A glutamate on an exposed helix sat at the centre of this site, with other acidic side chains around it, an arginine to one side and a small patch of rings and hydrocarbon to the other. The target was an Spx/MgsR family RNA polymerase-binding regulatory protein from a Chloroflexota bacterium, and the binder was a 122-residue nanobody. All structures were computed, not measured, as was every verdict on whether a mutation helped or hurt binding.

Target sequence: MTTQPHFYTWRSCSTCRNAQKSLDELGIQVEERDFFANPLSREELSDLIDAVGIENLFSWRSPSAKPYRDHRDTITDDELIEAMLDEPRLIRRPIVISPGSDPIVGFNADAYADLGK

Starting nanobody: QVQLQESGGGLVQAGDSLRLSCTTSGSIDSIYRIGWFRQAPGEEREFGASIIRIGITNYADSVKGRFTISRDNAKNTVYLQMNSLKAEDTAVYYCAARLYGSYYPPGYYDYWGQGTQVTVSS

Predicted starting complex, target first:
């Protein structure tokens, strides 16, 4: 309705910059949140997990995830949550949160085009 | 509640080894991470090493390669094996526990032991 989408980002992330460019080209104004400068609260992370699923949110391919990959079959959600709070590099980015829409994790131009519909 | 008790401190010579133990009791299933910290006189407490339930470890650069953290779940004990000790390793060593769901910011621990003195003579 009237609330701007929130764009969770990191200034050093090339995918985040590409996503910002795509949103700009679509005329979609966002409220940026650099969650490396201002970490996600436990409550915010919990809300994202509820909406998207922890398996989709955890950045398994990042270099920071290397020690975790061998434990993927046995690690618990609680351990993944604590890991993401300790190290923001373990959280996939960018993330777009818009009222009335599911969160969008990663760059997805088609999903961006559907925001607000 | 979690209770933590350090043991194994003492006086040793440079180059010696020493193993510290941290025994946990109380609500041990709530513990996500155990860390070892140390504090020399007049200094701030500094991180040494940590281990989480699944065995992933982390070390400060100053102790990498010399210290090894490990855990024995059957004994509810976390060990700090300290090899090639140096005079600058002299400190009170504390173990600490961070719980799942902690209200404290990352890097903070919820419970602390009373500490055990390690003194390394030249």
């Amino acid at each position: 309705m009237t609330t701007q989408p929130h764009f969770y980002t990191w200034r050093s992330c090339s995918t985040c910059r590409n996503a910002q460019k795509s949103l700009d080209e679509l005329g979609i104004q966002v409220e940026e949140r650099d969650f490396f400068a201002n970490p996600l609260s436990r409550e915010e992370l919990s809300d994202l997990i509820d909406a998207v699923g922890i398996e989709n949110l955890f950045s398994w391919r990042s270099p920071s995830a290397k020690p975790y990959r061998d434990h993927r079959d046995t690690i618990t959600d609680d351990e993944l949550i604590e890991a993401m709070l300790d190290e923001p590099r373990l959280i996939r980015r960018p993330i777009v949160i818009s009222p009335g829409s599911d969160p969008i994790v990663g760059f997805n131009a088609d999903a961006y085009a559907d925001l607000g519909k | 509640q979690v209770q933590l008790q350090e043991s194994g401190g003492g006086l040793v010579q440079a180059g010696d080894s020493l193993r510290l133990s941290c025994t946990t009791s109380g609500s041990i299933d709530s513990i996500y991470r155990i860390g070892w910290f140390r504090q020399a006189p007049g200094e701030e407490r500094e991180f040494g090493a940590s281990i989480i339930r699944i065995g992933i470890t982390n070390y400060a650069d100053s102790v990498k390669g010399r210290f090894t953290i490990s855990r024995d779940n059957a004994k509810n004990t976390v060990y700090l094996q300290m090899n090639s000790l140096k005079a600058e390793d002299t400190a009170v060593y504390y173990c600490a526990a961070r719980l799942y769901g902690s209200y404290y910011p990352p890097g903070y621990y919820d419970y602390w032991g009373q500490g055990t003195q390690v003194t390394v003579s030249s």

Numbering runs sequentially along each chain, not by an antibody scheme. The central glutamate was the target's Glu82. The nanobody's CDR1 laid Tyr32 against it and paired Arg33 with Asp86. In CDR2, Arg53 formed a salt bridge with Glu79, while Ile54 and Ile56 covered the patch of Pro67, Tyr68, His71 and Ile75. CDR3 set Tyr100 across Asp78, Glu79 and Glu82, and Pro106 against Leu85. Each trial mutated the nanobody's best version so far, called the parent.

Trial 1 changed tyrosine 32 to aspartate, and predicted binding deteriorated sharply. The variant could not be placed reliably on the target. A ring that had rested on the target's Glu82 became a short carboxylate, which probably cost surface and added repulsion.

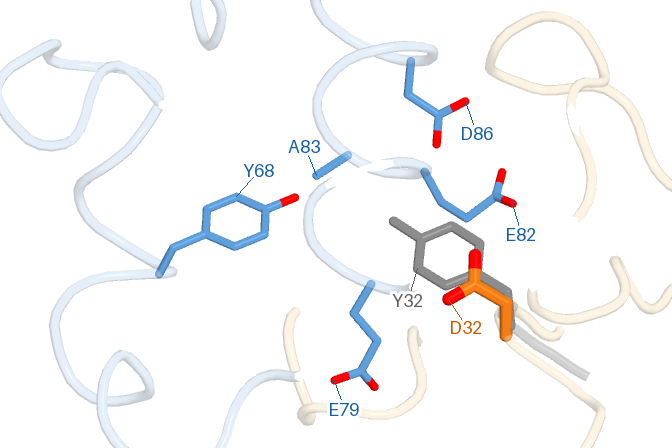
Tyrosine 32 to aspartate on the parent's pose, near Glu79, Glu82 and Asp86, with the old side chain gray, the new one orange and target residues blue. In every panel, a dashed line is a polar contact in that particular model; some don't hold up in repeat predictions, and the text doesn't count them.

Once glycine 101 to aspartate was introduced in trial 2, the modelled interaction weakened. This CDR3 glycine had hydrogen-bonded to the target's Glu82 through its backbone. The variant's placement was uncertain, but such a close approach may leave little room for a side chain, whatever its charge.

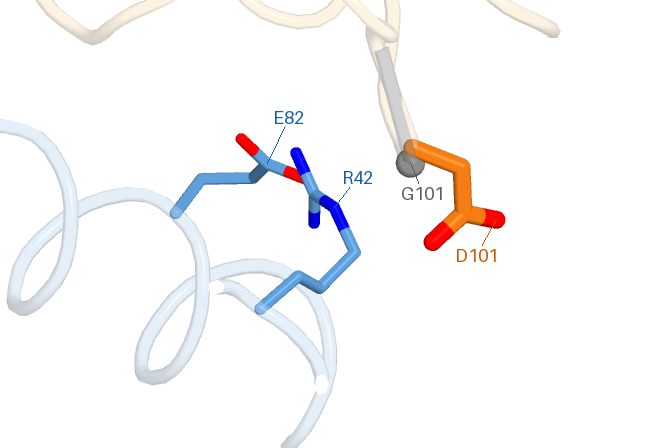
Glycine 101 to aspartate, with the target's Arg42 and Glu82.

Trial 3 took glycine 101 to arginine, and computed binding went down steeply. No dependable complex emerged. A positive charge might seem suited to the target's Glu82, but both charges had now done poorly here, pointing to bulk or backbone shape as the problem.

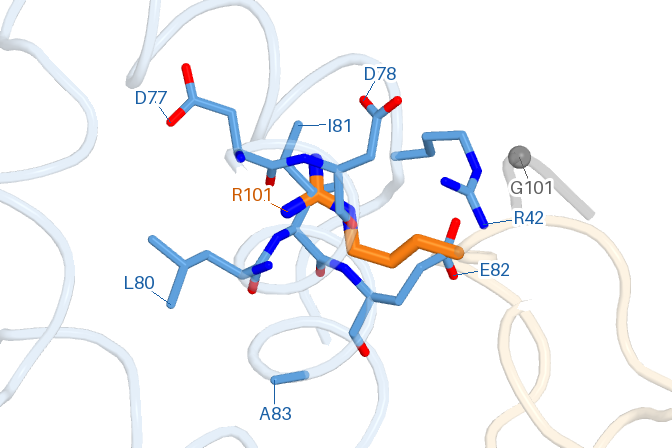
Glycine 101 to arginine on the parent's pose, near the target's Arg42, Asp78 and Glu82.

Trial 4 combined tyrosine 32 to leucine, isoleucine 54 to asparagine and glycine 101 to tyrosine. The variant was predicted to associate far less readily than the parent and had no convincing pose. Both contacts with the target's Glu82 were altered, and a polar amide replaced the hydrocarbon against His71 and Ile75. Any of the three could have contributed.

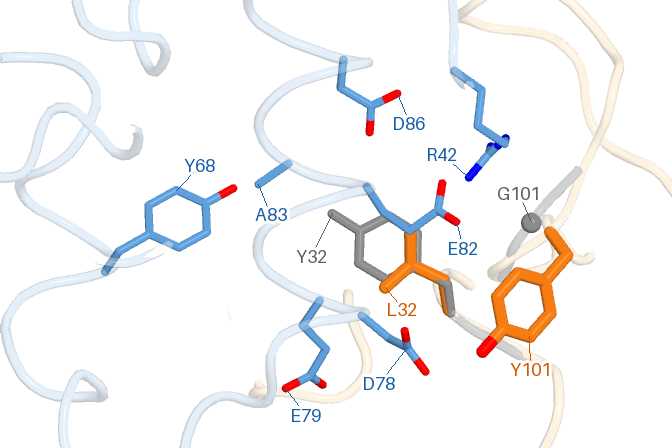
Glycine 101 to tyrosine and tyrosine 32 to leucine on the parent's pose, near the target's Arg42, Glu82 and Asp86.

With isoleucine 56 to alanine, leucine 99 to asparagine and tyrosine 100 to lysine in trial 5, expected affinity was much lower. The binding mode was unresolved. Alanine offered less to the target's Pro67, Tyr68 and His71, and lysine gave up the ring that hydrogen-bonded to Glu79. Leu99 had only grazed Glu82.

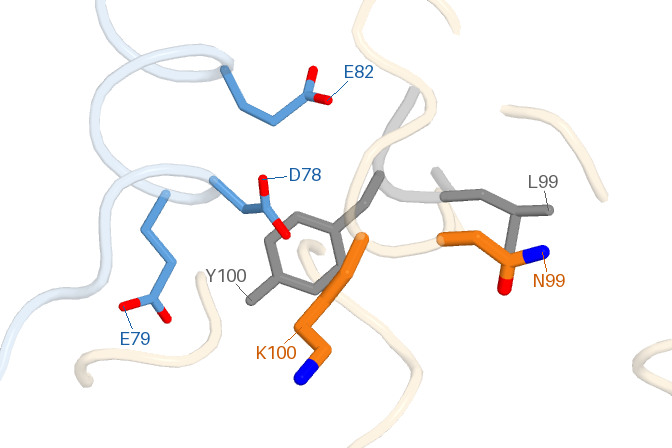
Tyrosine 100 to lysine and leucine 99 to asparagine on the parent's pose, beside the target's Asp78, Glu79 and Glu82.

For the glycine 101 to leucine variant of trial 6, predicted binding deteriorated badly, with no trustworthy placement. Because leucine is uncharged, this supported the inference that the backbone contact with the target's Glu82 needed glycine's small size or unusual flexibility.

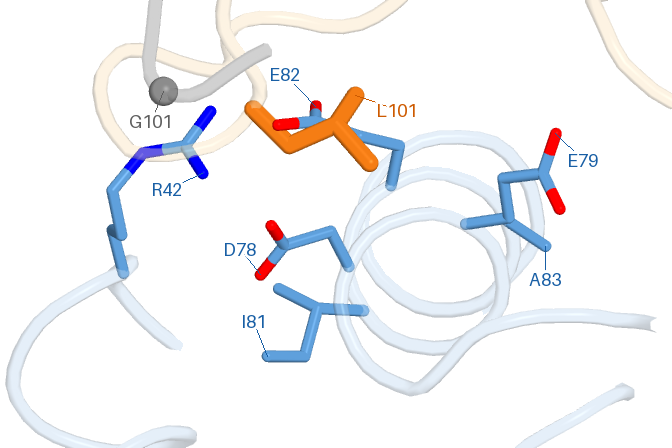
Glycine 101 to leucine on the parent's pose, near the target's Arg42, Ile81 and Glu82.

Once tyrosine 103 to aspartate was introduced in trial 7, the modelled interaction strengthened, and this variant became the parent. Neither side chain at this CDR3 position touched the target consistently, and the nanobody's Pro106 lost its contact with Leu85. The contacts did not explain the gain.

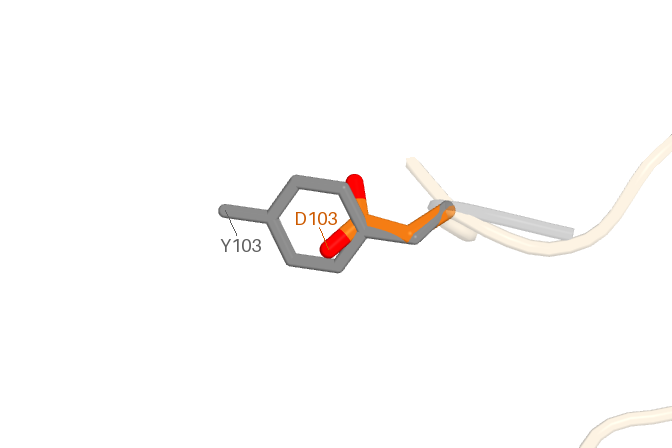
Tyrosine 103 to aspartate, with no target residue close enough to draw.

Trial 8 changed arginine 53 to lysine, tyrosine 100 to histidine and glycine 101 to methionine, and computed binding fell a long way. No reliable pose remained. Two partners of the target's Glu79 had been shortened, though the earlier single mutations suggested that replacing the glycine could have been enough.

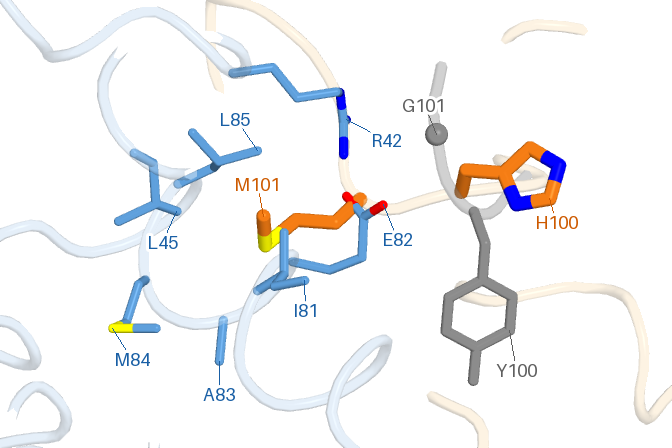
Glycine 101 to methionine and tyrosine 100 to histidine on the parent's pose, near the target's Arg42, Glu82 and Leu85.

Trial 9 made isoleucine 28 to threonine in CDR1. The variant was predicted to associate more readily and was carried forward with Asp103. Position 28 had no lasting target contact before or after. Elsewhere, the nanobody's Pro106 returned to Leu85 and its Arg53 lost the salt bridge with Glu79, so any benefit was presumably indirect.

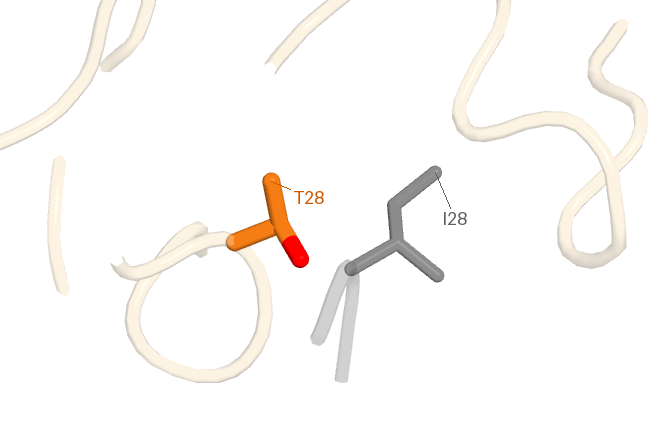
Isoleucine 28 to threonine, with no target residue near enough to show.

With tyrosine 100 to arginine in trial 10, expected affinity was far lower, and the variant found no credible pose. The tyrosine had lain across the target's Asp78, Glu79 and Glu82 and hydrogen-bonded to Glu79. In this parent, a complementary charge apparently could not make up for the ring.

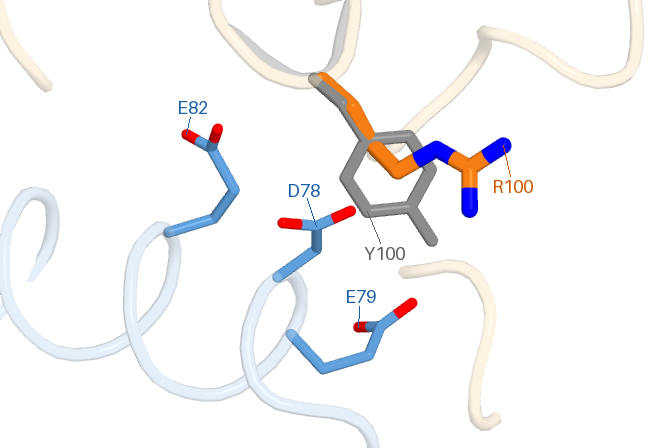
Tyrosine 100 to arginine on the parent's pose, beside the target's Asp78, Glu79 and Glu82.

For the leucine 99 to glycine variant of trial 11, predicted binding deteriorated. Both residues merely brushed the target's Glu82, but a hydrogen bond that the parent's Tyr32 made to Asp86 disappeared. Removing the leucine may have changed how neighbouring residues were supported.

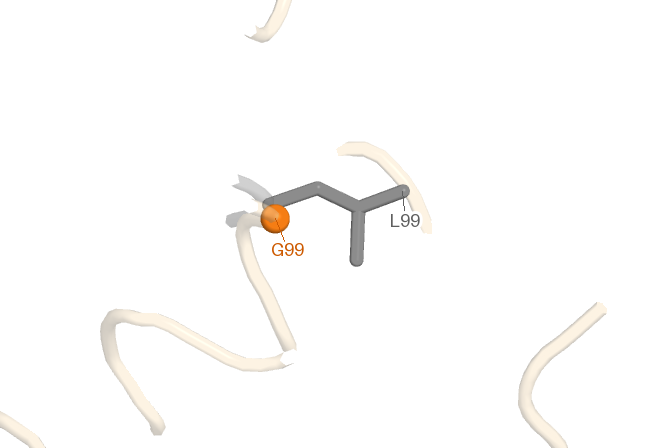
Leucine 99 to glycine, with no target residue within drawing range.

Once proline 106 to asparagine was introduced in trial 12, the modelled interaction weakened. The asparagine still lay against the target's Leu85 and even added a hydrogen bond to its backbone. Proline's stiffening of CDR3 may have been worth more than that bond.

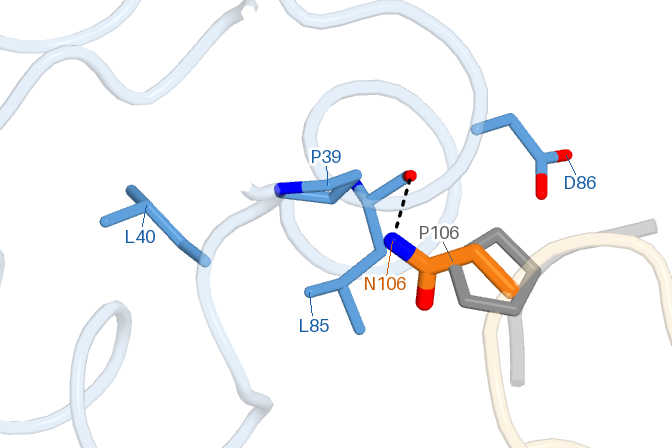
Proline 106 to asparagine, with the target's Pro39, Leu85 and Asp86.

Trial 13 changed tyrosine 32 to valine, isoleucine 56 to arginine and tyrosine 100 to arginine, and computed binding dropped heavily. The complex was too uncertain to interpret. Two rings had been removed from the target's acidic helix and a charge placed where isoleucine met Pro67 and Tyr68. Arg100 alone had already produced a large loss in this parent.

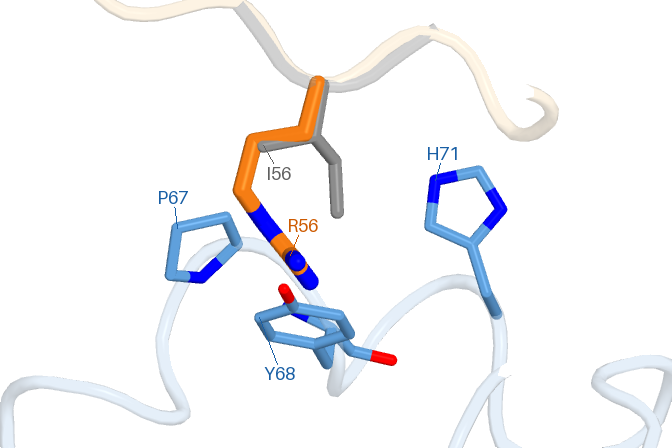
Isoleucine 56 to arginine on the parent's pose, facing the target's Pro67, Tyr68 and His71.

Trial 14 took isoleucine 52 to arginine in CDR2, and the variant was predicted to associate much less readily. It could not be positioned with confidence. The isoleucine had only skimmed the target's Tyr68 and Glu79, but a long, charged replacement may have crowded that space or disturbed the loop.

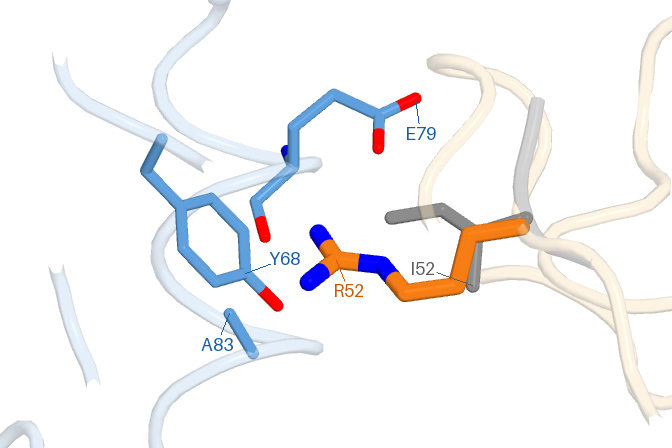
Isoleucine 52 to arginine on the parent's pose, near the target's Tyr68, Glu79 and Ala83.

With arginine 53 to tyrosine, leucine 99 to histidine and serine 102 to asparagine in trial 15, expected affinity was much lower, and no clear pose formed. The first two positions had made only glancing contact with the target's Glu79 and Glu82, while the Ser102 backbone had hydrogen-bonded to Arg42. Their effects could not be separated.

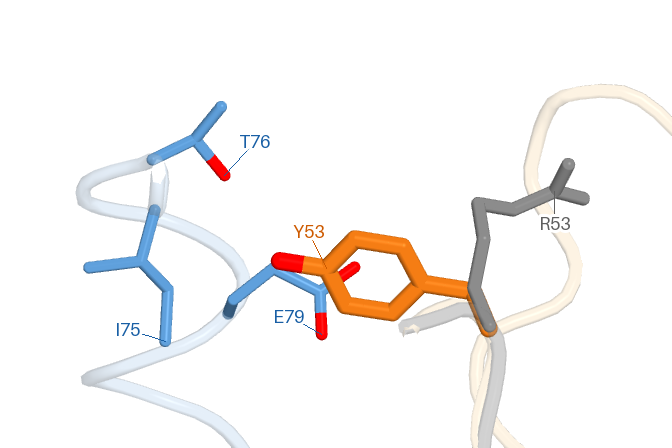
Arginine 53 to tyrosine on the parent's pose, near the target's Ile75, Thr76 and Glu79.

For the tyrosine 100 to threonine variant of trial 16, predicted binding deteriorated. Threonine kept contact with the target's Asp78 and Glu82 but no longer reached Glu79. The nanobody's Tyr32 lost its hydrogen bond to Asp86, and its Ile54 lost contact with Glu79. New salt bridges from Arg53 to Glu79 and from Arg98 to Glu82 apparently did not compensate.

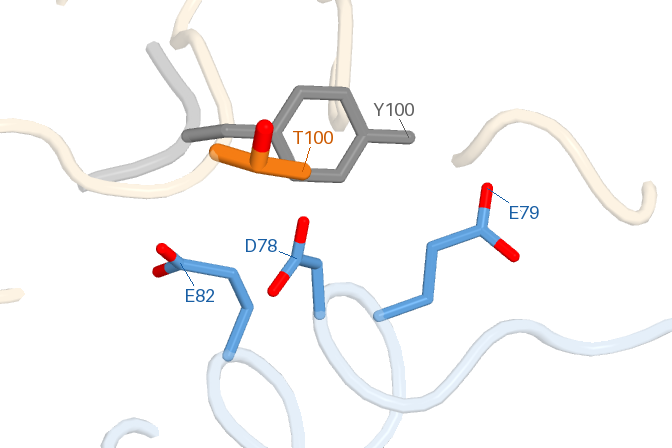
Tyrosine 100 to threonine, with the target's Asp78, Glu79 and Glu82.

Once arginine 33 to lysine, leucine 99 to glycine and tyrosine 100 to arginine were introduced in trial 17, the modelled interaction strengthened, giving a new parent. Lys33 kept the salt bridge with the target's Asp86, and Arg100 rested on Glu82 alone. The nanobody's Arg98 left the like-charged Arg42 and settled against Asp86, Tyr32 traded its hydrogen bond to Asp86 for packing, Ile52 closed on Tyr68, and Pro106 left Leu85.

Gly99 and Arg100 had each been unfavourable alone, and Lys33 was never tried alone, so the credit belonged to the combination. Together they may have let the loops reseat on the acidic helix.

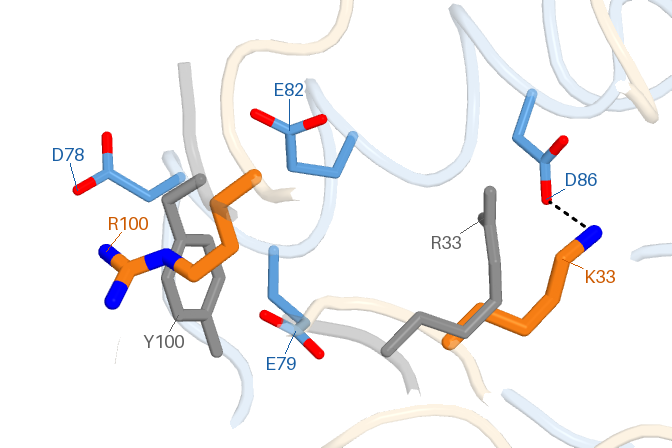
Tyrosine 100 to arginine and arginine 33 to lysine, with the target's Asp78, Glu79, Glu82 and Asp86.

Trial 18 changed isoleucine 54 to lysine, aspartate 103 to asparagine and proline 106 to aspartate, and computed binding went down sharply. No dependable arrangement was found. In the parent, Ile54 covered the target's His71, Ile75 and Glu79, Asp103 grazed Arg42, and Pro106 lay against Pro39, Asp86 and Pro88. Charging two nonpolar contacts, one with an acid next to Asp86, was a plausible cause.

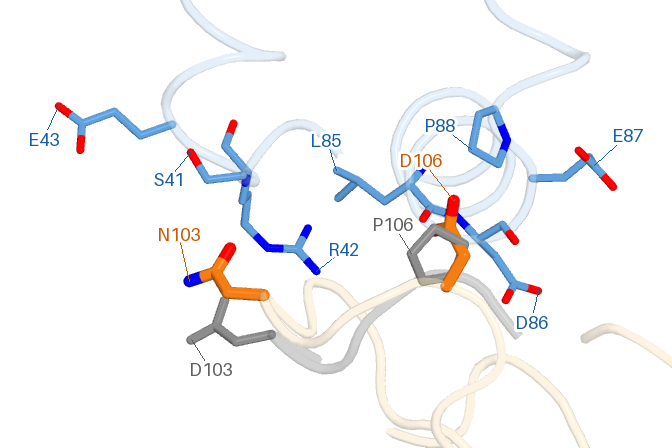
Proline 106 to aspartate and aspartate 103 to asparagine on the parent's pose, near the target's Arg42, Asp86 and Pro88.

Trial 19 combined tyrosine 32 to valine, isoleucine 52 to glutamate and serine 102 to asparagine. The variant was predicted to associate far less readily, and its placement was unreliable. It removed the ring from the target's Glu82 and Asp86, put an acid where isoleucine met Tyr68, and altered the residue whose backbone held Arg42. No single cause could be assigned.

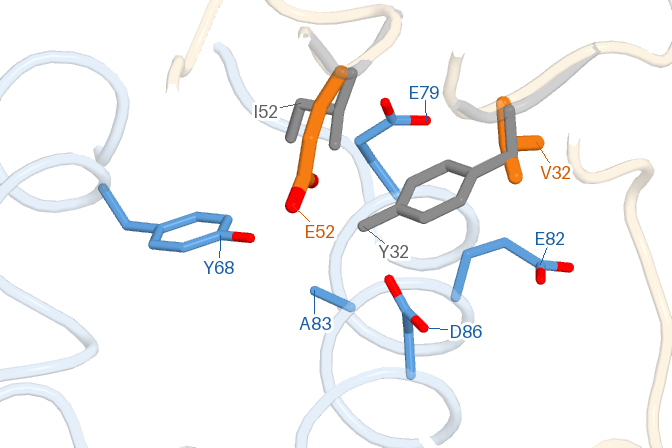
Tyrosine 32 to valine and isoleucine 52 to glutamate on the parent's pose, near the target's Tyr68, Glu82 and Asp86.

The best design overall came from trial 17 and carried Thr28, Lys33, Gly99, Arg100 and Asp103. It was predicted to bind far better than the starting nanobody, with a confidently modelled interface.

Final nanobody: QVQLQESGGGLVQAGDSLRLSCTTSGSTDSIYKIGWFRQAPGEEREFGASIIRIGITNYADSVKGRFTISRDNAKNTVYLQMNSLKAEDTAVYYCAARGRGSDYPPGYYDYWGQGTQVTVSS

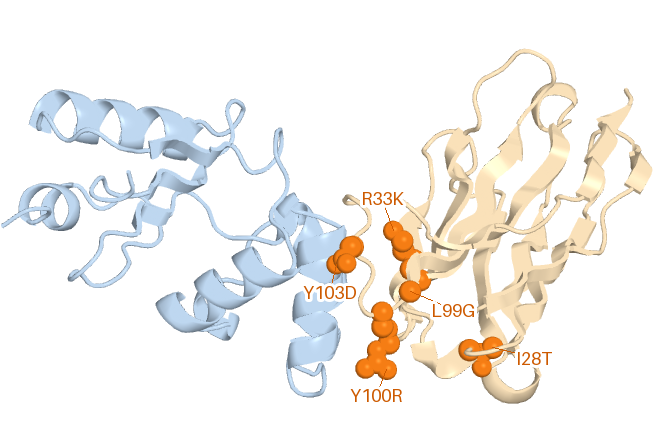
The final complex, with the target pale blue, the nanobody pale orange and side chains that differ from the start as orange spheres.

The predictions favored a binder built around the target's Glu82 and Asp86. Asp86 took salt bridges from the nanobody's Lys33 and Arg98 and hydrogen bonds from the Gly107 backbone, while the Tyr32 ring covered both acids. The backbones of Gly101 and Ser102 held Glu82 and Arg42, and every variant that replaced that glycine did worse. Isoleucines 52, 54 and 56 supplied hydrocarbon for the target's Pro67, Tyr68, His71 and Ile75, and a rigid Pro106 suited the edge by Pro39 and Pro88. Position 100 favored tyrosine, except when arginine arrived with Lys33 and Gly99.

The modelled results argued against a side chain at 101, an acid at 32, charges on the CDR2 isoleucine positions and polar replacements for Pro106. They also argued against adding positive charge simply because the site was acidic, since arginine alone at 52, 100 or 101 brought a large predicted loss.